Mutations in a minibinder against a nuclear transport factor 2 family protein

The target is a nuclear transport factor 2 family protein from Reichenbachiella sp.

Target sequence: MNINEIAEKLAAYCREGNWSGAQEALYAENAVSLEPAGAPNERTEGLEAIKKKGEDFDKMIEKVHSVKISEPLVADRFFTLTTFMEADFIGMGKITMEEVCVYEVADGKIVKEQFFYTPAPQG

Starting binder: STEEELNAIVERALEELMKKAGVEDDESLFDKFQNILFFYLRQNGYNITAEELKEKVREAFEKYMNQ

In silico complex, binder last:
Amino acid sequence: MNINEIAEKLAAYCREGNWSGAQEALYAENAVSLEPAGAPNERTEGLEAIKKKGEDFDKMIEKVHSVKISEPLVADRFFTLTTFMEADFIGMGKITMEEVCVYEVADGKIVKEQFFYTPAPQG
Amino acid sequence: STEEELNAIVERALEELMKKAGVEDDESLFDKFQNILFFYLRQNGYNITAEELKEKVREAFEKYMNQ
Repeated sequence: MNINEIAEKLAAYCREGNWSGAQEALYAENAVSLEPAGAPNERTEGLEAIKKKGEDFDKMIEKVHSVKISEPLVADRFFTLTTFMEADFIGMGKITMEEVCVYEVADGKIVKEQFFYTPAPQG
Repeated sequence: STEEELNAIVERALEELMKKAGVEDDESLFDKFQNILFFYLRQNGYNITAEELKEKVREAFEKYMNQ
């Protein structure tokens, strides 16, 4: 599967809310997930741990109001997209989240995901 | 916007998480919870570091388990 096909499939899975399906179909077993510096869990190693991270996120959602995923942009062995989510979270109420997501592809699989967002709210 | 308000938010959010997910020794679940709670707190004007929040979550968990 070439990188353009991987990027399109990832975006389609995410728009359907099927993160688990994307991870099962598109990720290498030894993939790495990175969060910004200063966040509580900056690095997660391995597909099993990445899937667990996604499952834990799902447990915190009470209600999804909106999910928007950009079209992917591909360059070399990398592709990027943006995500927007508005949802009610358990014990916290409504949160909006926006991230830039960068993915690295090797041997027909996603081997790294990296998320970018500001850990501190702006004023 | 006081320390007391911050502690109450953390304790309430943890209590709701524990009701939904049960009581388990699950580092991954707490890491994700802390990430989302950190974003919520900063988005709502609370000035806290990730390390400070981690300690508050740990303290809230101990309090929950000692009931």

All structures and changes in binding described here are computed, and none is confirmed by measurement.

(1) The L17V/L29R mutant's affinity is estimated to be close to that of the starting binder. In the binder's first helix, V17 keeps the leucine's contact with target M60 and adds I90. In the second helix, L29 rests against target D56, whereas R29 only grazes D56 and M60. Binder residues 31, 34 and 35 gain hydrogen bonds to target N41, perhaps offsetting the one lost between binder S28 and target D56. The starting binder remains the working design.

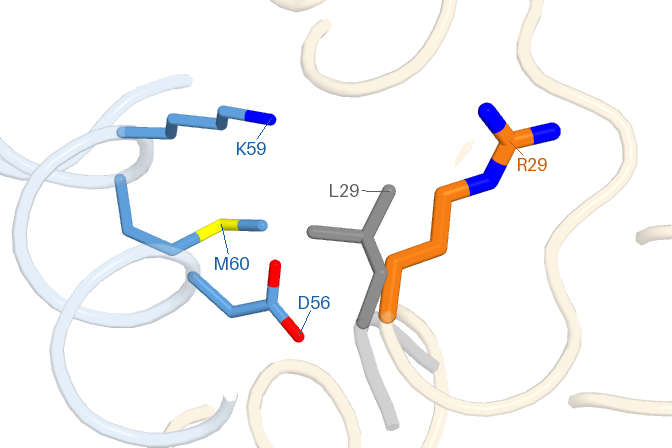
L29R near target D56, K59 and M60, with the old side chain in gray, the new one in orange and target residues in blue. Only one of the repeated predictions is pictured each time, with dashes for its possible hydrogen bonds; the description keeps to bonds found in a majority of the models.

(2) Bearing K32Q, the binder is predicted to bind far more strongly. The lysine, in the second helix, lies against target F57 and M60, while the glutamine sits against K53 and D56. The gain may come from removing a positive charge from a hydrophobic patch bordered by target lysines. Binder K20 also gains a salt bridge to target E62 while losing other contacts, and binder D31 and Q34 form hydrogen bonds to target N41. This mutant becomes the working design.

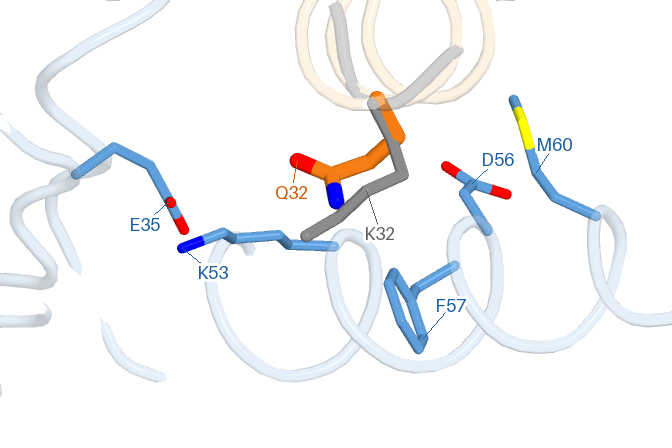
K32Q with target E35, K53, D56, F57 and M60.

(3) For L29R/L37P, predicted affinity is severely compromised. The mutant cannot be placed reliably on the target, so its contacts are unknown. In the working design, L29 touches target D56 and K59, and L37 touches M92. Since R29 is tolerated in mutant 1, the likelier cause is the proline, which cannot donate a backbone hydrogen bond and may disrupt the second helix.

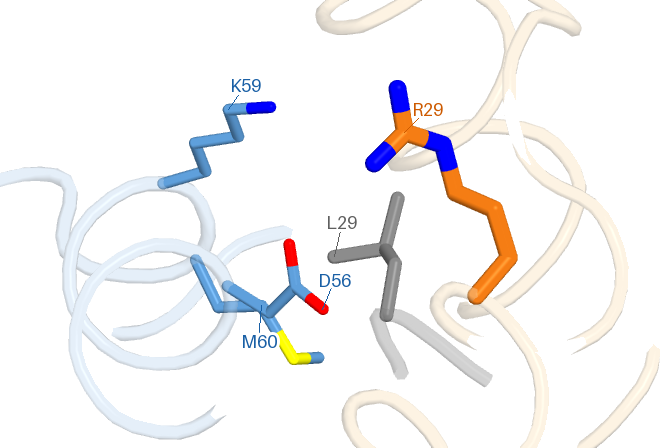
L29R with target D56, K59 and M60.

(4) D31N is predicted to preserve affinity. Like the aspartate, the asparagine touches target N41 and hydrogen-bonds to it through the binder's backbone, so the charge appears dispensable. The salt bridge from binder K20 to target E62 disappears at no evident cost. The mutation is not carried forward.

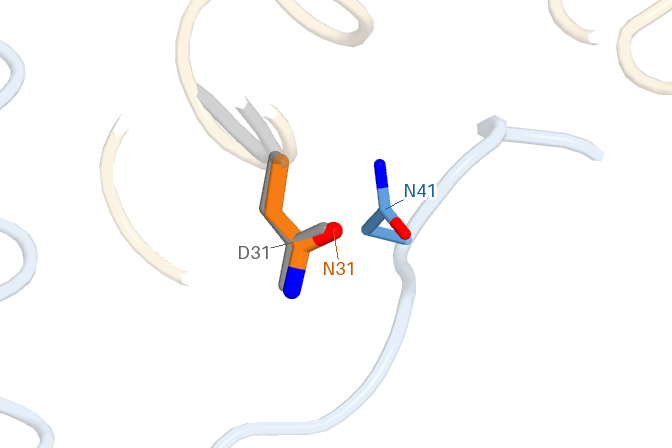
D31N beside target N41.

(5) D31L with N35F, both in the second helix, is expected to disfavor binding. L31 still touches target N41 but loses the backbone hydrogen bond. F35 gives up the asparagine's hydrogen bonds to N41 and reaches target F57, M97 and Y117 instead, and binder Q34 also loses its bond to N41. The new hydrophobic contacts apparently fail to repay the polar ones, although neither mutation is tested alone.

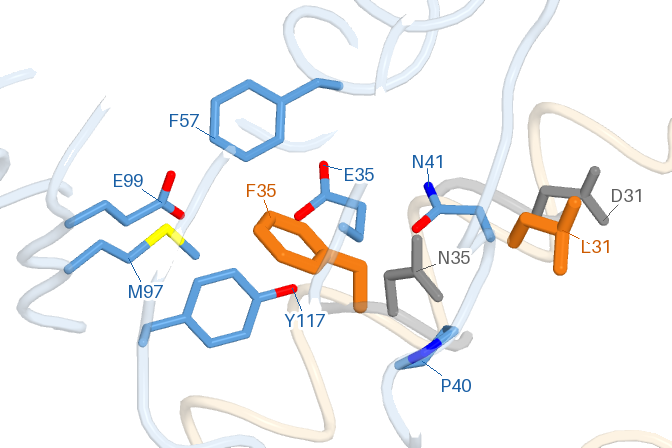
N35F and D31L with target E35, P40, N41, F57, M97, E99 and Y117.

(6) The E16W mutant's affinity is estimated to be far lower than that of the working design. Both side chains at this first-helix position touch target G91, and contacts elsewhere shift only modestly, so they do not explain the loss. One possibility is that the glutamate's charge suits a target face rich in lysines.

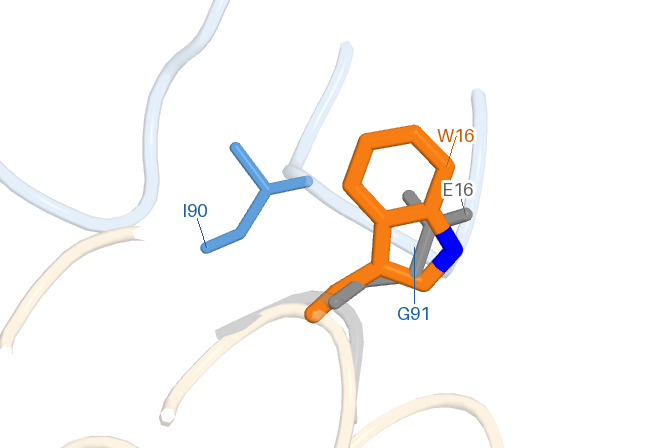
E16W beside target I90 and G91.

(7) Bearing L29H and F33R, the binder is predicted to bind far less strongly. No dependable model of the complex emerges. The mutations replace the leucine beside target D56 and K59 and the phenylalanine against target M60. Forcing a charged arginine against that methionine is a plausible cause, but the histidine may contribute.

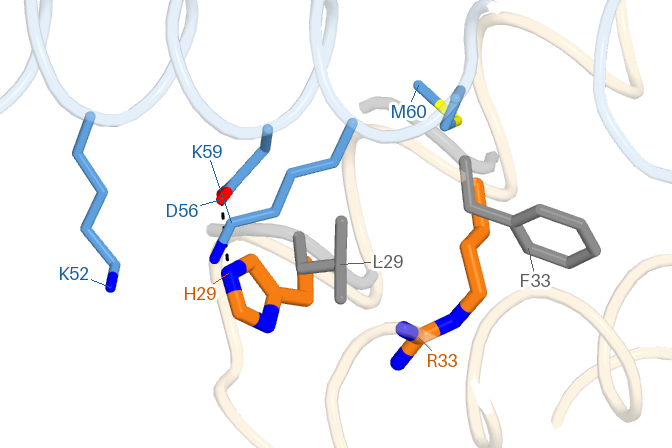
L29H and F33R with target K52, D56, K59 and M60.

(8) For L29F/F38Q, predicted affinity is improved. F29 retains the backbone hydrogen bond and contact with target D56 and exchanges K59 for M60, a more natural partner for an aromatic ring. Further along the second helix, F38 lies against target A39 and P40, whereas Q38 touches P119 and hydrogen-bonds to the backbone of A120. Binder Q32 gains a hydrogen bond to target N41 as residues 31, 34 and 35 lose such bonds. Either mutation could account for the gain, and both enter the working design.

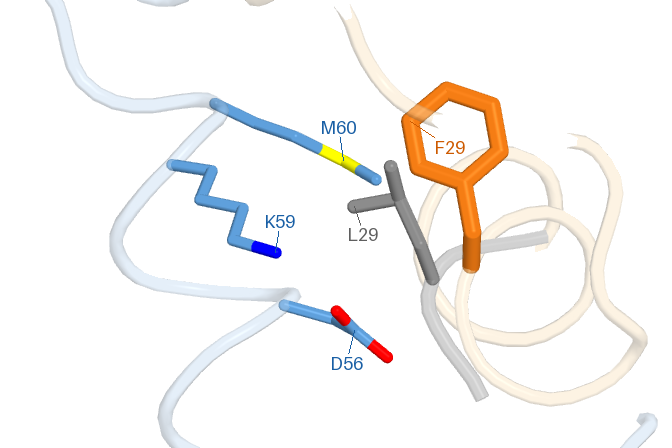
L29F with target D56, K59 and M60.

(9) D31N/N47T is predicted to be affinity-preserving. Residue 31 keeps its contacts with target P40 and N41, and residue 47, in a binder loop, has no lasting contact before or after. Binder Q38 trades its hydrogen bond to target A120 for simple contact. The working design is unchanged.

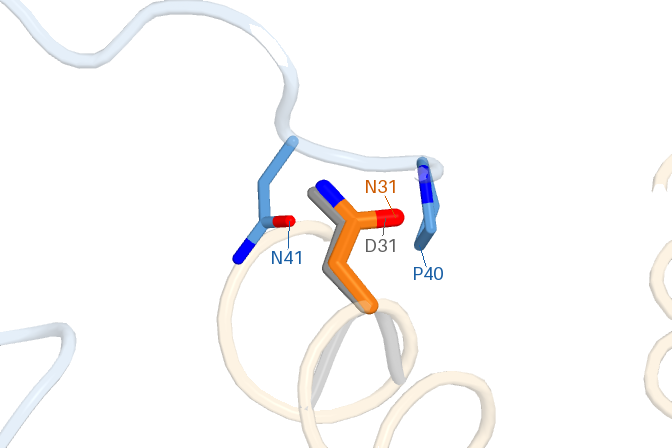
D31N beside target P40 and N41.

(10) I36V with T49P is expected to have a neutral influence on binding. In the middle of the second helix, valine reaches the same hydrophobic cluster as isoleucine: target F57, M60, F89, M92 and M97. Loop residue 49 touches target G123 in both forms. Proline thus appears acceptable in this loop, but neither mutation is kept.

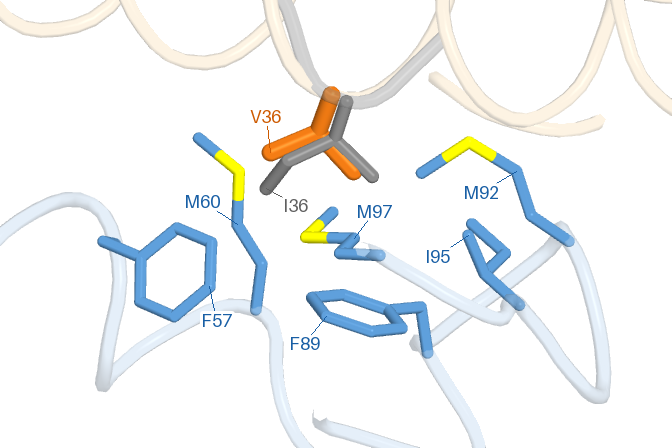
I36V with target F57, M60, F89, M92, I95 and M97.

(11) The D31N/I36V mutant's affinity is estimated to be close to that of the working design, which is retained. Both residues keep their target partners, P40 and N41 for position 31 and the hydrophobic cluster for position 36. Binder Q32 loses a hydrogen bond to the backbone of target K53 without apparent penalty.

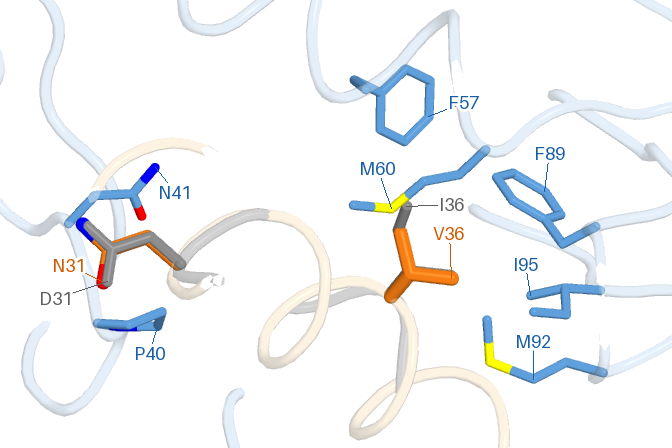
I36V and D31N with target P40, N41, F57, M60, F89, M92 and I95.

(12) Bearing E16W and F33Y, the binder is predicted to bind far less strongly. It also docks differently. W16 leaves target G91 for E62 and I90 and hydrogen-bonds to the backbone of K59, while Y33 keeps target M60 but exchanges M92 for D56. E16W alone is very unfavorable in mutant 6, so the tyrosine need not be responsible.

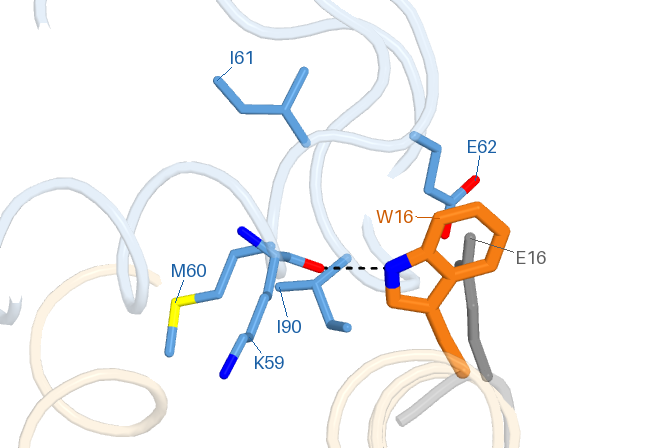
E16W with target K59, M60, I61, E62 and I90, with the old binder laid onto the new pose.

(13) For D31N alone, now on the background containing F29 and Q38, predicted affinity is unaltered. The similarly sized amide keeps the aspartate's contacts with target P40 and N41, and nothing else shifts. The working design keeps D31.

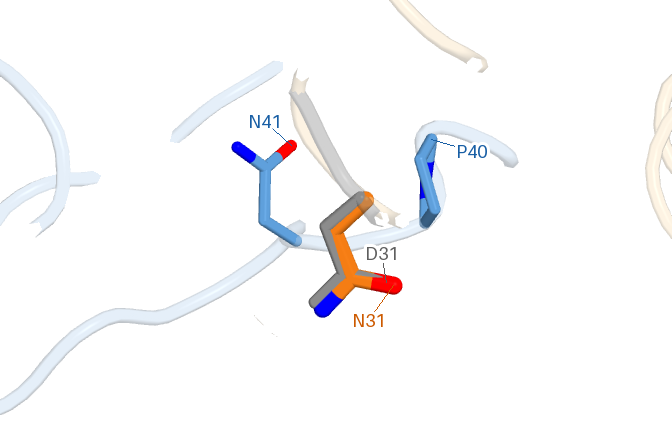
D31N with target P40 and N41.

(14) F33L is predicted to preserve affinity. The smaller leucine holds target M60 but loses M92, which binder A13 now touches in place of G91. An aromatic ring therefore seems unnecessary if the side chain remains hydrophobic. The mutation is not adopted.

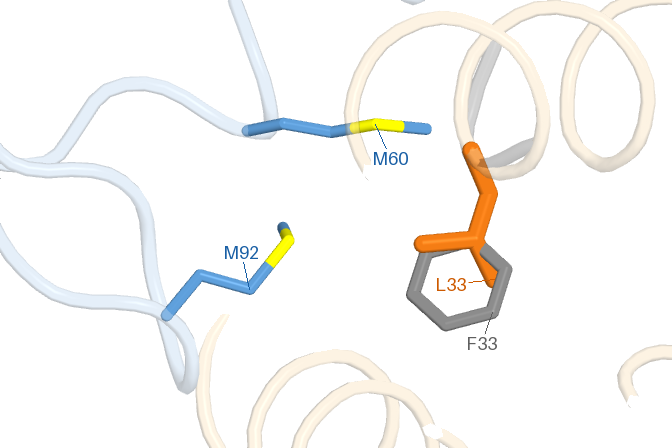
F33L with target M60 and M92.

(15) D26Y with A50I is expected to disfavor binding. D26, in the loop before the second helix, forms a salt bridge with target K52 despite lying near the like-charged D56, whereas Y26 makes no stable contact. In the third helix, I50 touches target A120 instead of G38 and keeps the backbone hydrogen bond with P121. Binder F29 loses its hydrogen bond to target D56. The missing salt bridge is a plausible cause, though the mutations are not separated.

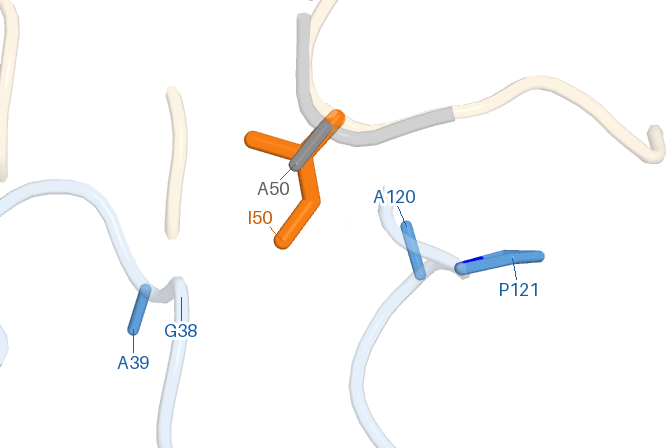
A50I with target G38, A39, A120 and P121.

(16) The F29Y/I36V mutant's affinity is estimated to be close to that of the working design. Y29 still lies against target D56 and M60 but lacks the backbone hydrogen bond to D56. V36 loses target M60 and holds the rest of the cluster. These small losses appear tolerable, and the working design stands.

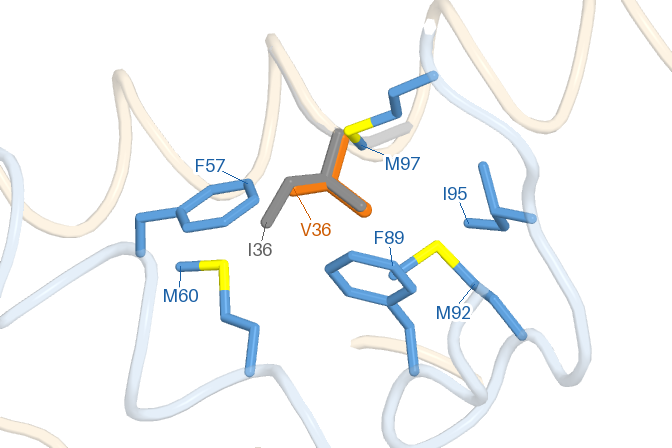
I36V among target F57, M60, F89, M92, I95 and M97.

(17) Bearing A50M, the binder is predicted to bind with about the same strength. The methionine exchanges target G38 for P40 and A120, and the backbone hydrogen bond with P121 persists. The site apparently has room for a longer side chain but does not reward it, so A50 stays.

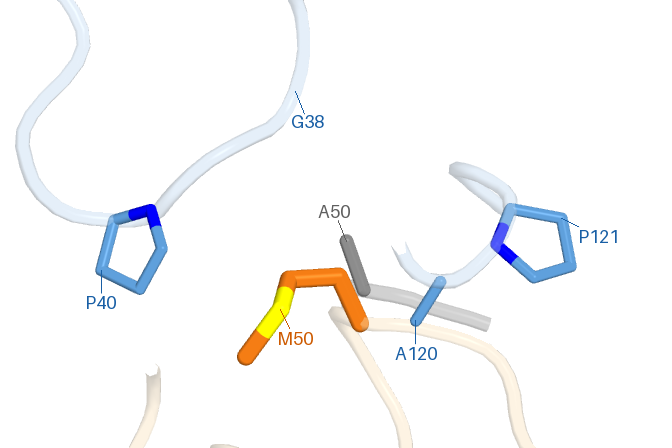
A50M with target G38, P40, A120 and P121.

The best design overall is mutant 8, which carries L29F, K32Q and F38Q. It is predicted to bind far more strongly than the starting binder, and its interface is modelled with confidence.

Final binder: STEEELNAIVERALEELMKKAGVEDDESFFDQFQNILQFYLRQNGYNITAEELKEKVREAFEKYMNQ

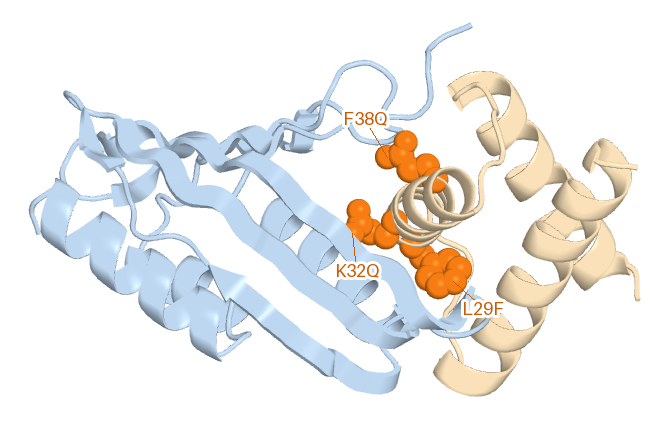
The final complex, with the target in pale blue, the binder in pale orange and side chains that differ from the start as orange spheres.

The predictions favor an intact second helix that presents hydrophobic side chains to target F57, M60, F89, M92, I95 and M97. Binder position 36 is central and accepts isoleucine or valine. Position 33 accepts phenylalanine or leucine, and L37, F39 and Y40 complete the face. The clearest single preference is for neutral glutamine over lysine at 32. Phenylalanine at 29 and glutamine at 38 are favored as a pair, and tyrosine at 29 is tolerated.

Around this core, the predictions favor keeping binder E16 beside target G91 and, less certainly, D26 paired with target K52 and a small polar residue at 35. The conservative change at 31 and the mutations at 47 and 49 make little difference, as does methionine at 50. The clearest mutation to avoid is tryptophan at 16. Proline at 37, arginine at 33 and hydrophobic replacements at 31 and 35 are also disfavored, although that evidence comes only from double mutants.